The target is the large ribosomal subunit protein uL23 from Candidatus Roizmanbacteria, possibly just one domain of it. The site combines its N-terminal stretch with a nearby helix, and the binder is an antibody Fv. Every structure and binding outcome here is a computer prediction, not a measurement.

Target sequence: MKINEVVLSPVLTEKATLLAKNKVYMFYVNPRSDKNKIKQVLEKIYAVKISSVRTMNRIGKVKRVGRSMKMKQLPNQKIAYVKVSTGKIDLFPQA

Starting antibody: VH: EVQLVESGGGLVKPGGSLKLSCAASGFDFSMYVMSWVRQTPEKRLEWVAMILVGSSQKYYPDSVKGRFTISRDNAKNTLYLQMSSLRSEDTAMYYCARDDVLAGFDYWGQGTLVTVSS VL: DIQMTQSPASQSASLGESVTITCLASQTVSKELAWYQQKPGKSPQLLIYAADKLEDGVPSRFSGSGSGTKFSFKISSLQAEDFVSYYCQQYYTTSSTFGGGTKLEIK

Here is the predicted structure of the unmutated complex.
Amino acid sequence: MKINEVVLSPVLTEKATLLAKNKVYMFYVNPRSDKNKIKQVLEKIYAVKISSVRTMNRIGKVKRVGRSMKMKQLPNQKIAYVKVSTGKIDLFPQA
Amino acid sequence: EVQLVESGGGLVKPGGSLKLSCAASGFDFSMYVMSWVRQTPEKRLEWVAMILVGSSQKYYPDSVKGRFTISRDNAKNTLYLQMSSLRSEDTAMYYCARDDVLAGFDYWGQGTLVTVSS
Amino acid sequence: DIQMTQSPASQSASLGESVTITCLASQTVSKELAWYQQKPGKSPQLLIYAADKLEDGVPSRFSGSGSGTKFSFKISSLQAEDFVSYYCQQYYTTSSTFGGGTKLEIK
């Protein structure tokens, strides 16, 4: 299993920014990933210690596509909430 | 498709300096650990630098520590290796490698040749 | 550092035969071991990771096994393009290390 089969990208919303102040970080993760693998990958790539991982599924939004006014449901997303006990994840690194 | 393209190699005298670049495309560069790996004229492979995601943590073997500096610019999708105090034993083909921490080095560039000779 | 001892350094074989290459680690690397192929004038290419997992697009005649300190890499039914060089690599520690390589030559 490779890294892109576990962790996809950080979530960079205003909510995610507020949680990061308390060392809780949000990531989009592969729906087939598990909490232990998510912890392992993030600890390796950021050099941190993680005390907990919580996951939730977010239902994909329905939107119009094309001129025909047809509705399409976007893919569901799995989000991990990761509490860091040692170290810090810099989601907003300077250029 | 994943691409890594090294540049900046050349001929330098002992004690000289050289900066290598690696242009990355086809993947989310900012989410990957990146490494430099060199291959000596004797065909031995040696890891020489690693930079983690977020660009704050860097690692080197003792053979180059203090002389080489790895860096990255995520906005430009570019990896760098600043080499200084070069020695003849630094002569090698230098490869940029994507470090999938679960699968080793899954993509490599074509390499750029560094020759250190008087 | 973890030393990787790769054997043999060279091996002769004929088309259609099978060969096995071995890597020994000086201490455990769990299953965090990769195998690479390098054709002349080209960069290394990942074949196997996690000791026994085939990289996408790699023919099934390539296989790997092992855990801990002893690892094997096997090519079944050798093809003409397989007579090149092979390397193992541990990525268990940050200071990743490679085996010395095996050059496979056609008889």

Numbering runs sequentially along each chain. Antibody residues are marked heavy or light, and unmarked residues belong to the target. Each trial is compared with the parent sequence, the best design so far.

What happens with heavy V53->A and light V29->I? Heavy V53, in CDR-H2, lies against I45 and Y46 and forms a backbone hydrogen bond with I45; light V29 has no stable target contact. Predicted binding is reduced. The alanine keeps those interactions, and CDR-H1 gains contacts, but CDR-H3 loses touch with I45 and V41, and light E32 loses its salt bridge to K44. These shifts may matter, though neither replacement can be singled out.

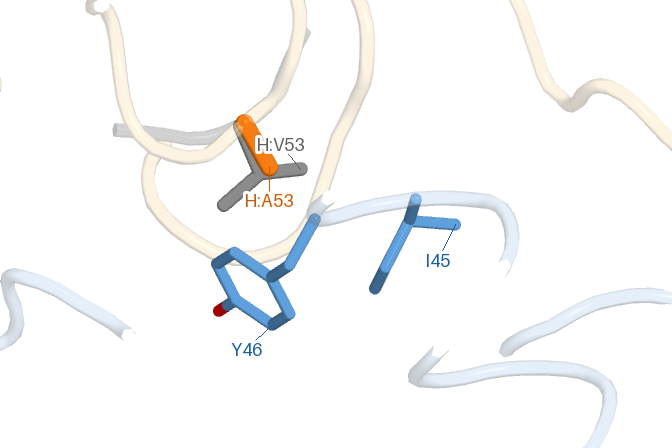
Heavy V53->A beside I45 and Y46, with the old side chain gray, the new one orange and target residues blue. Here and below, any dashes link polar atoms that lie close in one sampled model; a bond that most other predictions lack is treated as absent in the text.

How do heavy D100->Y and V101->M fare? In CDR-H3, heavy D100 touches K2 and I3 and hydrogen-bonds to the I3 backbone, while heavy V101 rests on K44 and I45. The variant is a far poorer predicted binder, with no reliable placement on the target. A bulky tyrosine probably cannot reproduce the aspartate's short-range hydrogen bond, although methionine may contribute too.

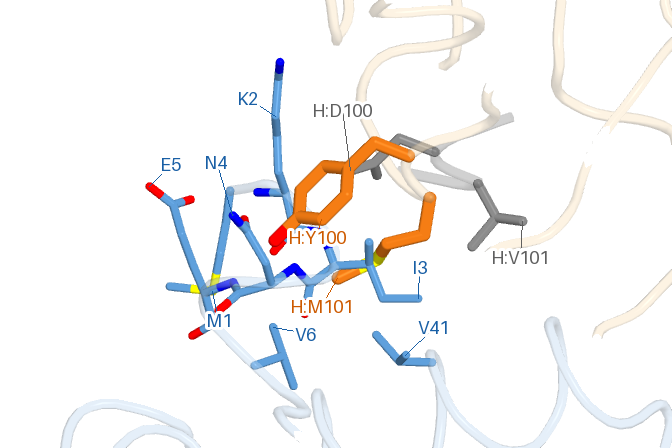
Heavy D100->Y and V101->M, overlaid on the parent pose, near K2, I3 and V41.

What about light E32->Y, Y49->A and E55->Y? The glutamates form salt bridges with K44 and K2 respectively, and the framework tyrosine lies against K2. Predicted binding is greatly reduced, and the pose becomes uncertain. Removing both negative charges and an aromatic support plausibly leaves the target's lysines poorly matched.

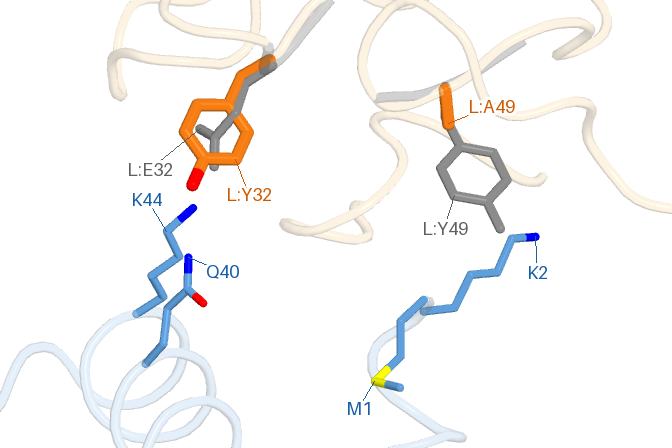
Light E32->Y and Y49->A, overlaid on the parent pose, near K2 and K44.

What comes of heavy V33->P with light K53->T? Heavy V33, in CDR-H1, contacts I45, while light K53 only grazes M1. Predicted binding is essentially unchanged, so the parent sequence stays. Proline still meets I45, apparently offering an equivalent small nonpolar surface, and threonine gives up a contact that was already marginal.

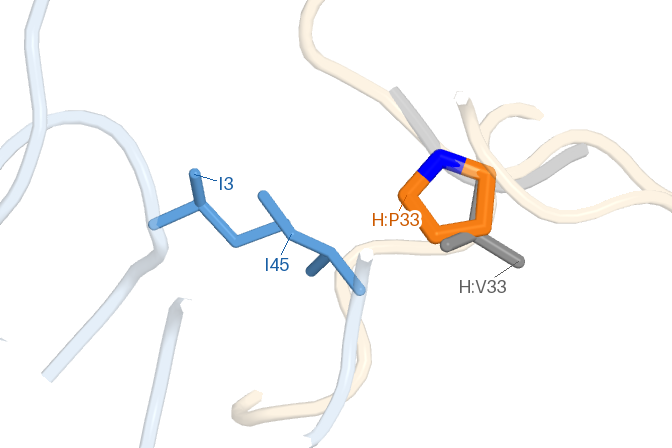
Heavy V33->P beside I3 and I45.

Where do heavy L102->V and light E32->S lead? Heavy L102 nestles against M1, K2 and V41, and light E32 pairs with K44. The result is a much poorer predicted binder without a dependable pose. Valine may be too short to fill the leucine's place, and serine cannot form the salt bridge.

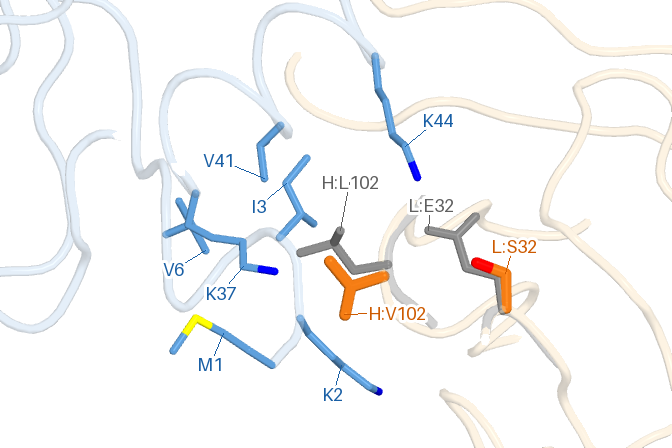
Heavy L102->V and light E32->S, overlaid on the parent pose, near M1, K2, V41 and K44.

What do heavy D100->N and L102->I do? Both original residues contact K2, with the aspartate also bonding to the I3 backbone and the leucine reaching M1 and V41. Predicted binding is sharply reduced, and no convincing arrangement emerges. Asparagine removes a charge and isoleucine moves a branch toward the backbone, suggesting that this loop depends on exact charge, exact shape or both.

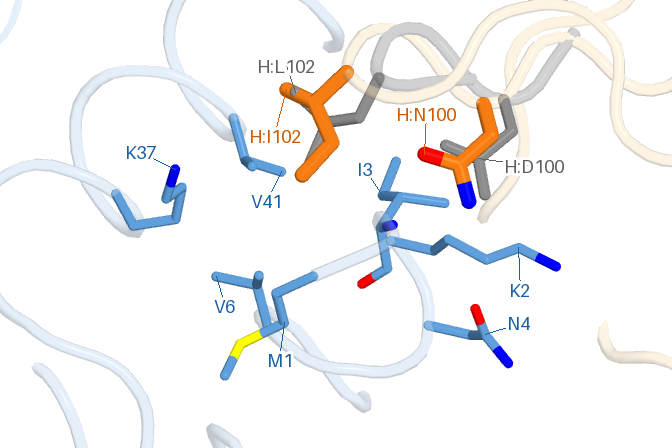
Heavy D100->N and L102->I near M1, K2, I3 and V41.

How does heavy M31->E play out alongside light K53->S? Heavy M31 rests on S9, and light K53 brushes M1. This is a far poorer predicted binder, with an unresolved pose. Since light K53 was dispensable earlier, suspicion falls on the glutamate, which may bring a charge too near the nonpolar V7 and L8.

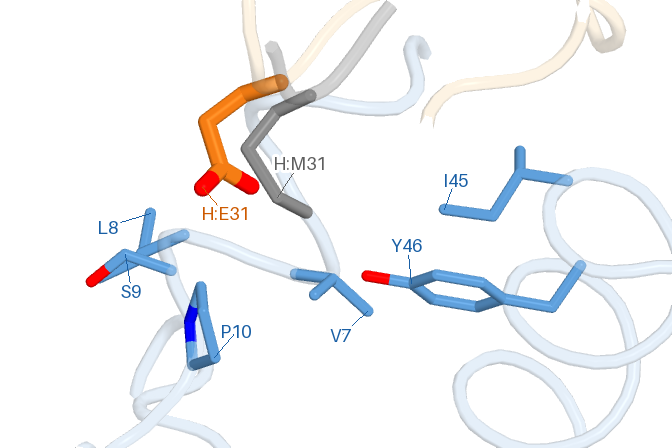
Heavy M31->E, overlaid on the parent pose, near V7, L8, S9 and P10.

What follows from heavy L52->P and L102->H? The first leucine covers I45 and A47; the second meets M1, K2 and V41. Predicted binding is heavily reduced, and the antibody has no trustworthy placement. Proline could distort CDR-H2, while polar histidine may suit M1 and V41 badly.

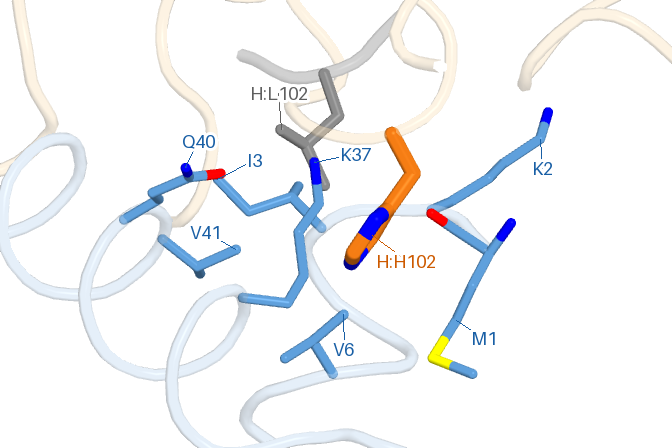
Heavy L102->H near M1, K2 and V41.

And heavy V53->W with D100->M? The valine sits against I45 and Y46, and the aspartate bonds to the I3 backbone. Together they give a much poorer predicted binder whose pose is in doubt. Tryptophan may crowd the helix, and methionine is a poor substitute for a carboxylate as a hydrogen-bond acceptor.

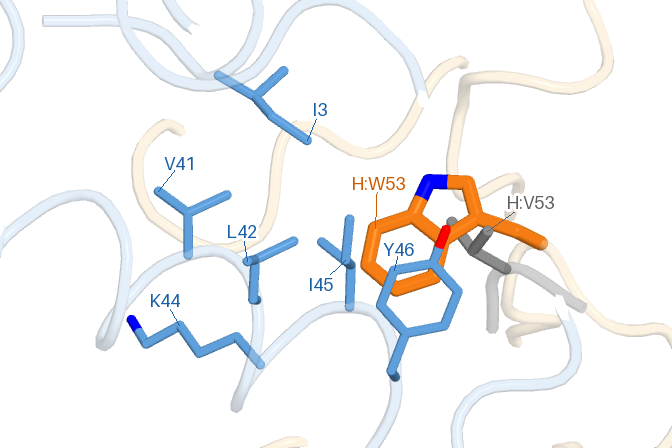
Heavy V53->W, overlaid on the parent pose, near K44, I45 and Y46.

What is the effect of heavy V53->F and D106->E? Heavy V53 adjoins I45 and Y46, while heavy D106 forms a salt bridge with K2. Predicted binding is strongly reduced, leaving no reliable contacts to inspect. The ring may obstruct the close backbone approach to I45, or the longer acid may misplace its charge.

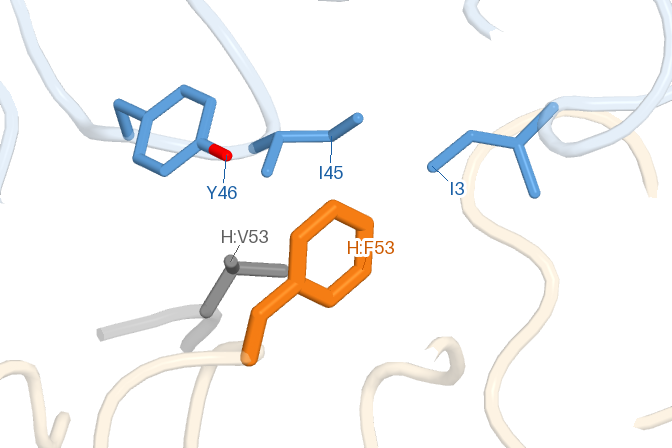
Heavy V53->F near I3, I45 and Y46.

How do heavy L52->V, L102->Y and D106->E perform? The original residues contact, in turn, I45 and A47; M1, K2 and V41; and K2. The combination is a far poorer predicted binder, with no settled pose. Tyrosine may overfill the leucine's space, but the other replacements could share the blame.

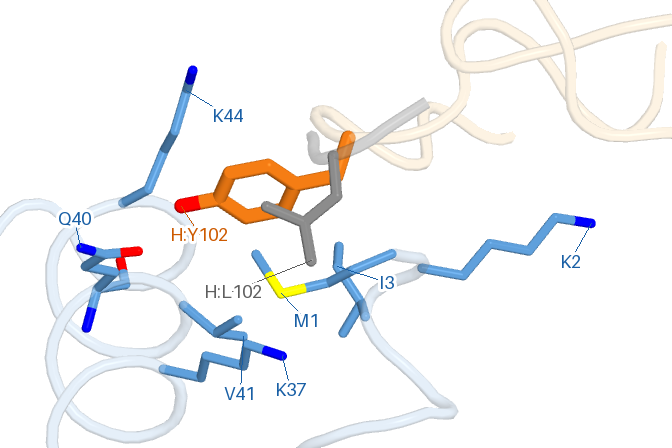
Heavy L102->Y near M1, K2, V41 and K44.

What happens with heavy V33->P, L52->K and V53->A? All of the original residues touch I45, with heavy L52 also reaching A47 and heavy V53 reaching Y46. Predicted binding is greatly improved, and this becomes the parent sequence. The lysine hydrogen-bonds to the K44 backbone while lying against A47, and the alanine retains the backbone bond to I45. Heavy S30 gains a hydrogen bond to Y46, heavy M31 reaches V7 and F27, and heavy R98 no longer sits near the like-charged K2.

Lysine is a plausible contributor, since its amino group suits exposed carbonyls at a helix end. The proline and alanine appeared earlier without a gain, but with different partners, so the credit belongs to the combination.

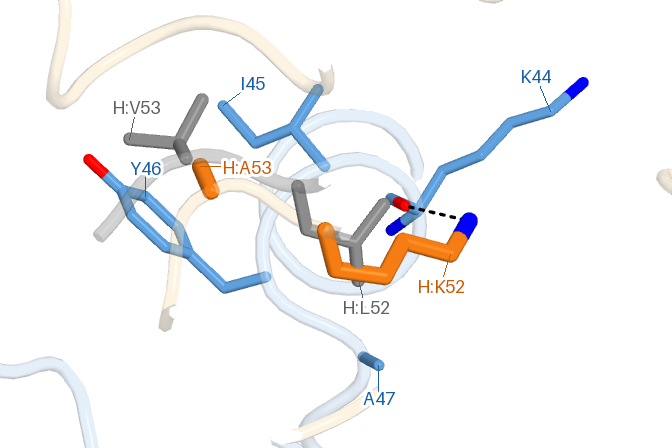
Heavy L52->K and V53->A beside K44, I45, Y46 and A47.

What about heavy D100->T with V101->M? The aspartate contacts K2 and bonds to the I3 backbone; the valine now touches only K44. Predicted binding is much reduced. Threonine merely skims I3, methionine stays on K44, and heavy L102 trades K2 for K44. The missing hydrogen bond is a likely cause, consistent with the other heavy D100 replacements.

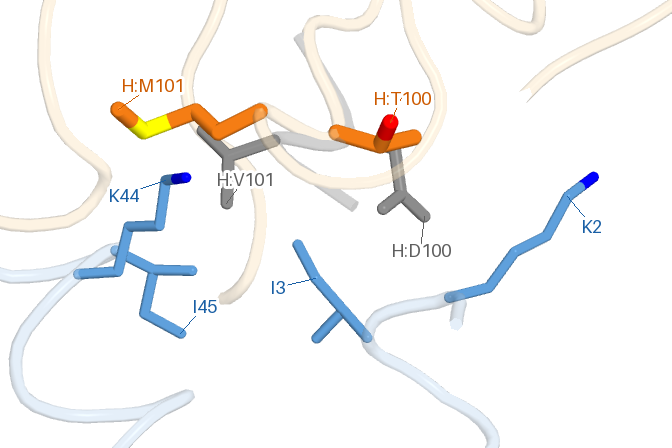
Heavy D100->T and V101->M near K2, I3, K44 and I45.

Where do heavy D28->T and Q57->N take the design? Heavy D28 only brushes S9 and P10, and heavy Q57 rests on A47. The variant is a better predicted binder and becomes the parent sequence. Threonine settles against S9, asparagine keeps the A47 contact, and heavy K52 now touches Y46. A neutral side chain may sit more comfortably by S9, though either replacement could be responsible.

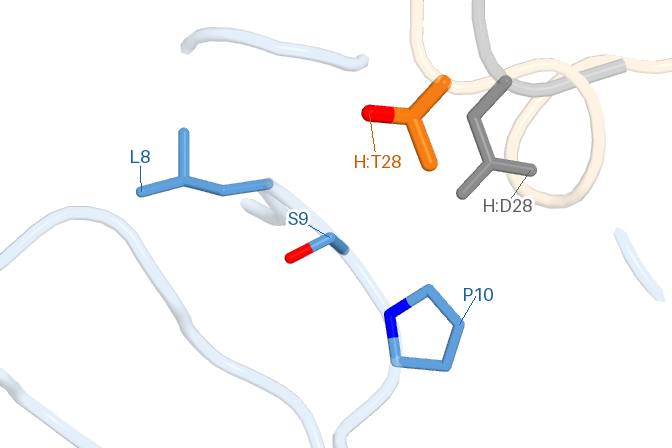
Heavy D28->T beside L8, S9 and P10.

What comes of heavy M31->I and V101->Q? Heavy M31 spans V7, S9, P10 and F27, and heavy V101 lies against K44. Predicted binding is improved, and both replacements are kept. Isoleucine contacts I3, V7, L8 and S9, while glutamine remains on K44. Heavy Y32 gains a hydrogen bond to N4 and heavy L102 reaches I3 and K44, although light E32 loses its salt bridge. A snugger nonpolar fit along the N-terminal stretch may explain the gain.

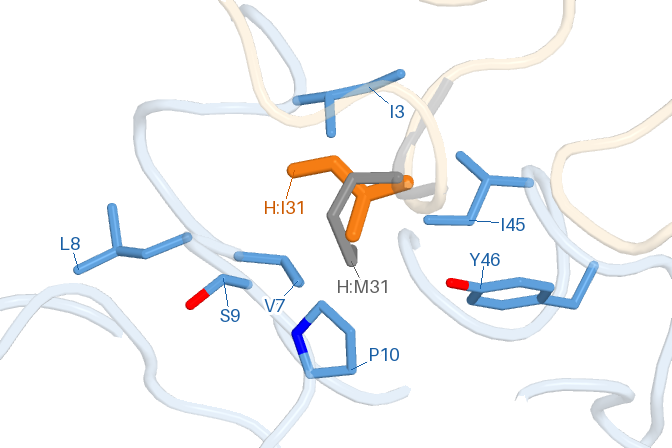
Heavy M31->I near I3, V7, L8 and S9.

The best design overall carries heavy D28->T, M31->I, V33->P, L52->K, V53->A, Q57->N and V101->Q. It is a far better predicted binder than the start, with a confidently modelled interface.

Final antibody: VH: EVQLVESGGGLVKPGGSLKLSCAASGFTFSIYPMSWVRQTPEKRLEWVAMIKAGSSNKYYPDSVKGRFTISRDNAKNTLYLQMSSLRSEDTAMYYCARDDQLAGFDYWGQGTLVTVSS VL: DIQMTQSPASQSASLGESVTITCLASQTVSKELAWYQQKPGKSPQLLIYAADKLEDGVPSRFSGSGSGTKFSFKISSLQAEDFVSYYCQQYYTTSSTFGGGTKLEIK

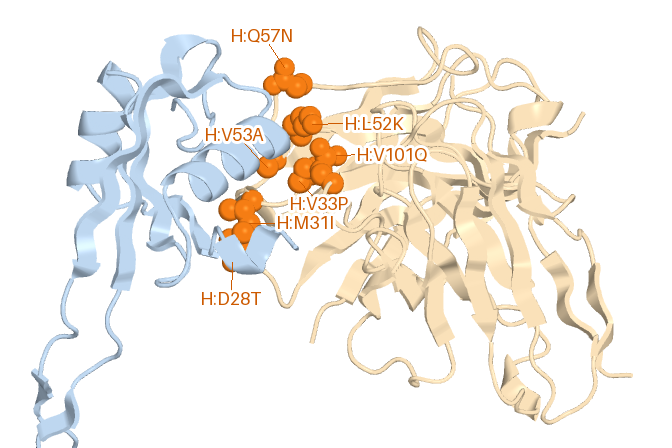
The final complex, with the target pale blue, the antibody pale orange and changed side chains as orange spheres.

For this target, the predictions favor surrounding K2 with acids at heavy D106 and light E55 and an aromatic ring at light Y49. They favor heavy D100 bonding to the I3 backbone, with heavy L102 against the N-terminus. Every variant altering either did much worse, though always alongside other replacements.

At the helix end, the preferred combination is compact heavy P33 and A53 against I45, with heavy K52 bonding to the K44 backbone. Along I3 to S9, it is nonpolar heavy I31, flanked by neutral heavy T28 and hydrogen-bonding heavy Y32. The salt bridge to K44 appears dispensable. The predictions argue against large rings at heavy position 53, an acid at heavy position 31, and stripping away the partners of K2.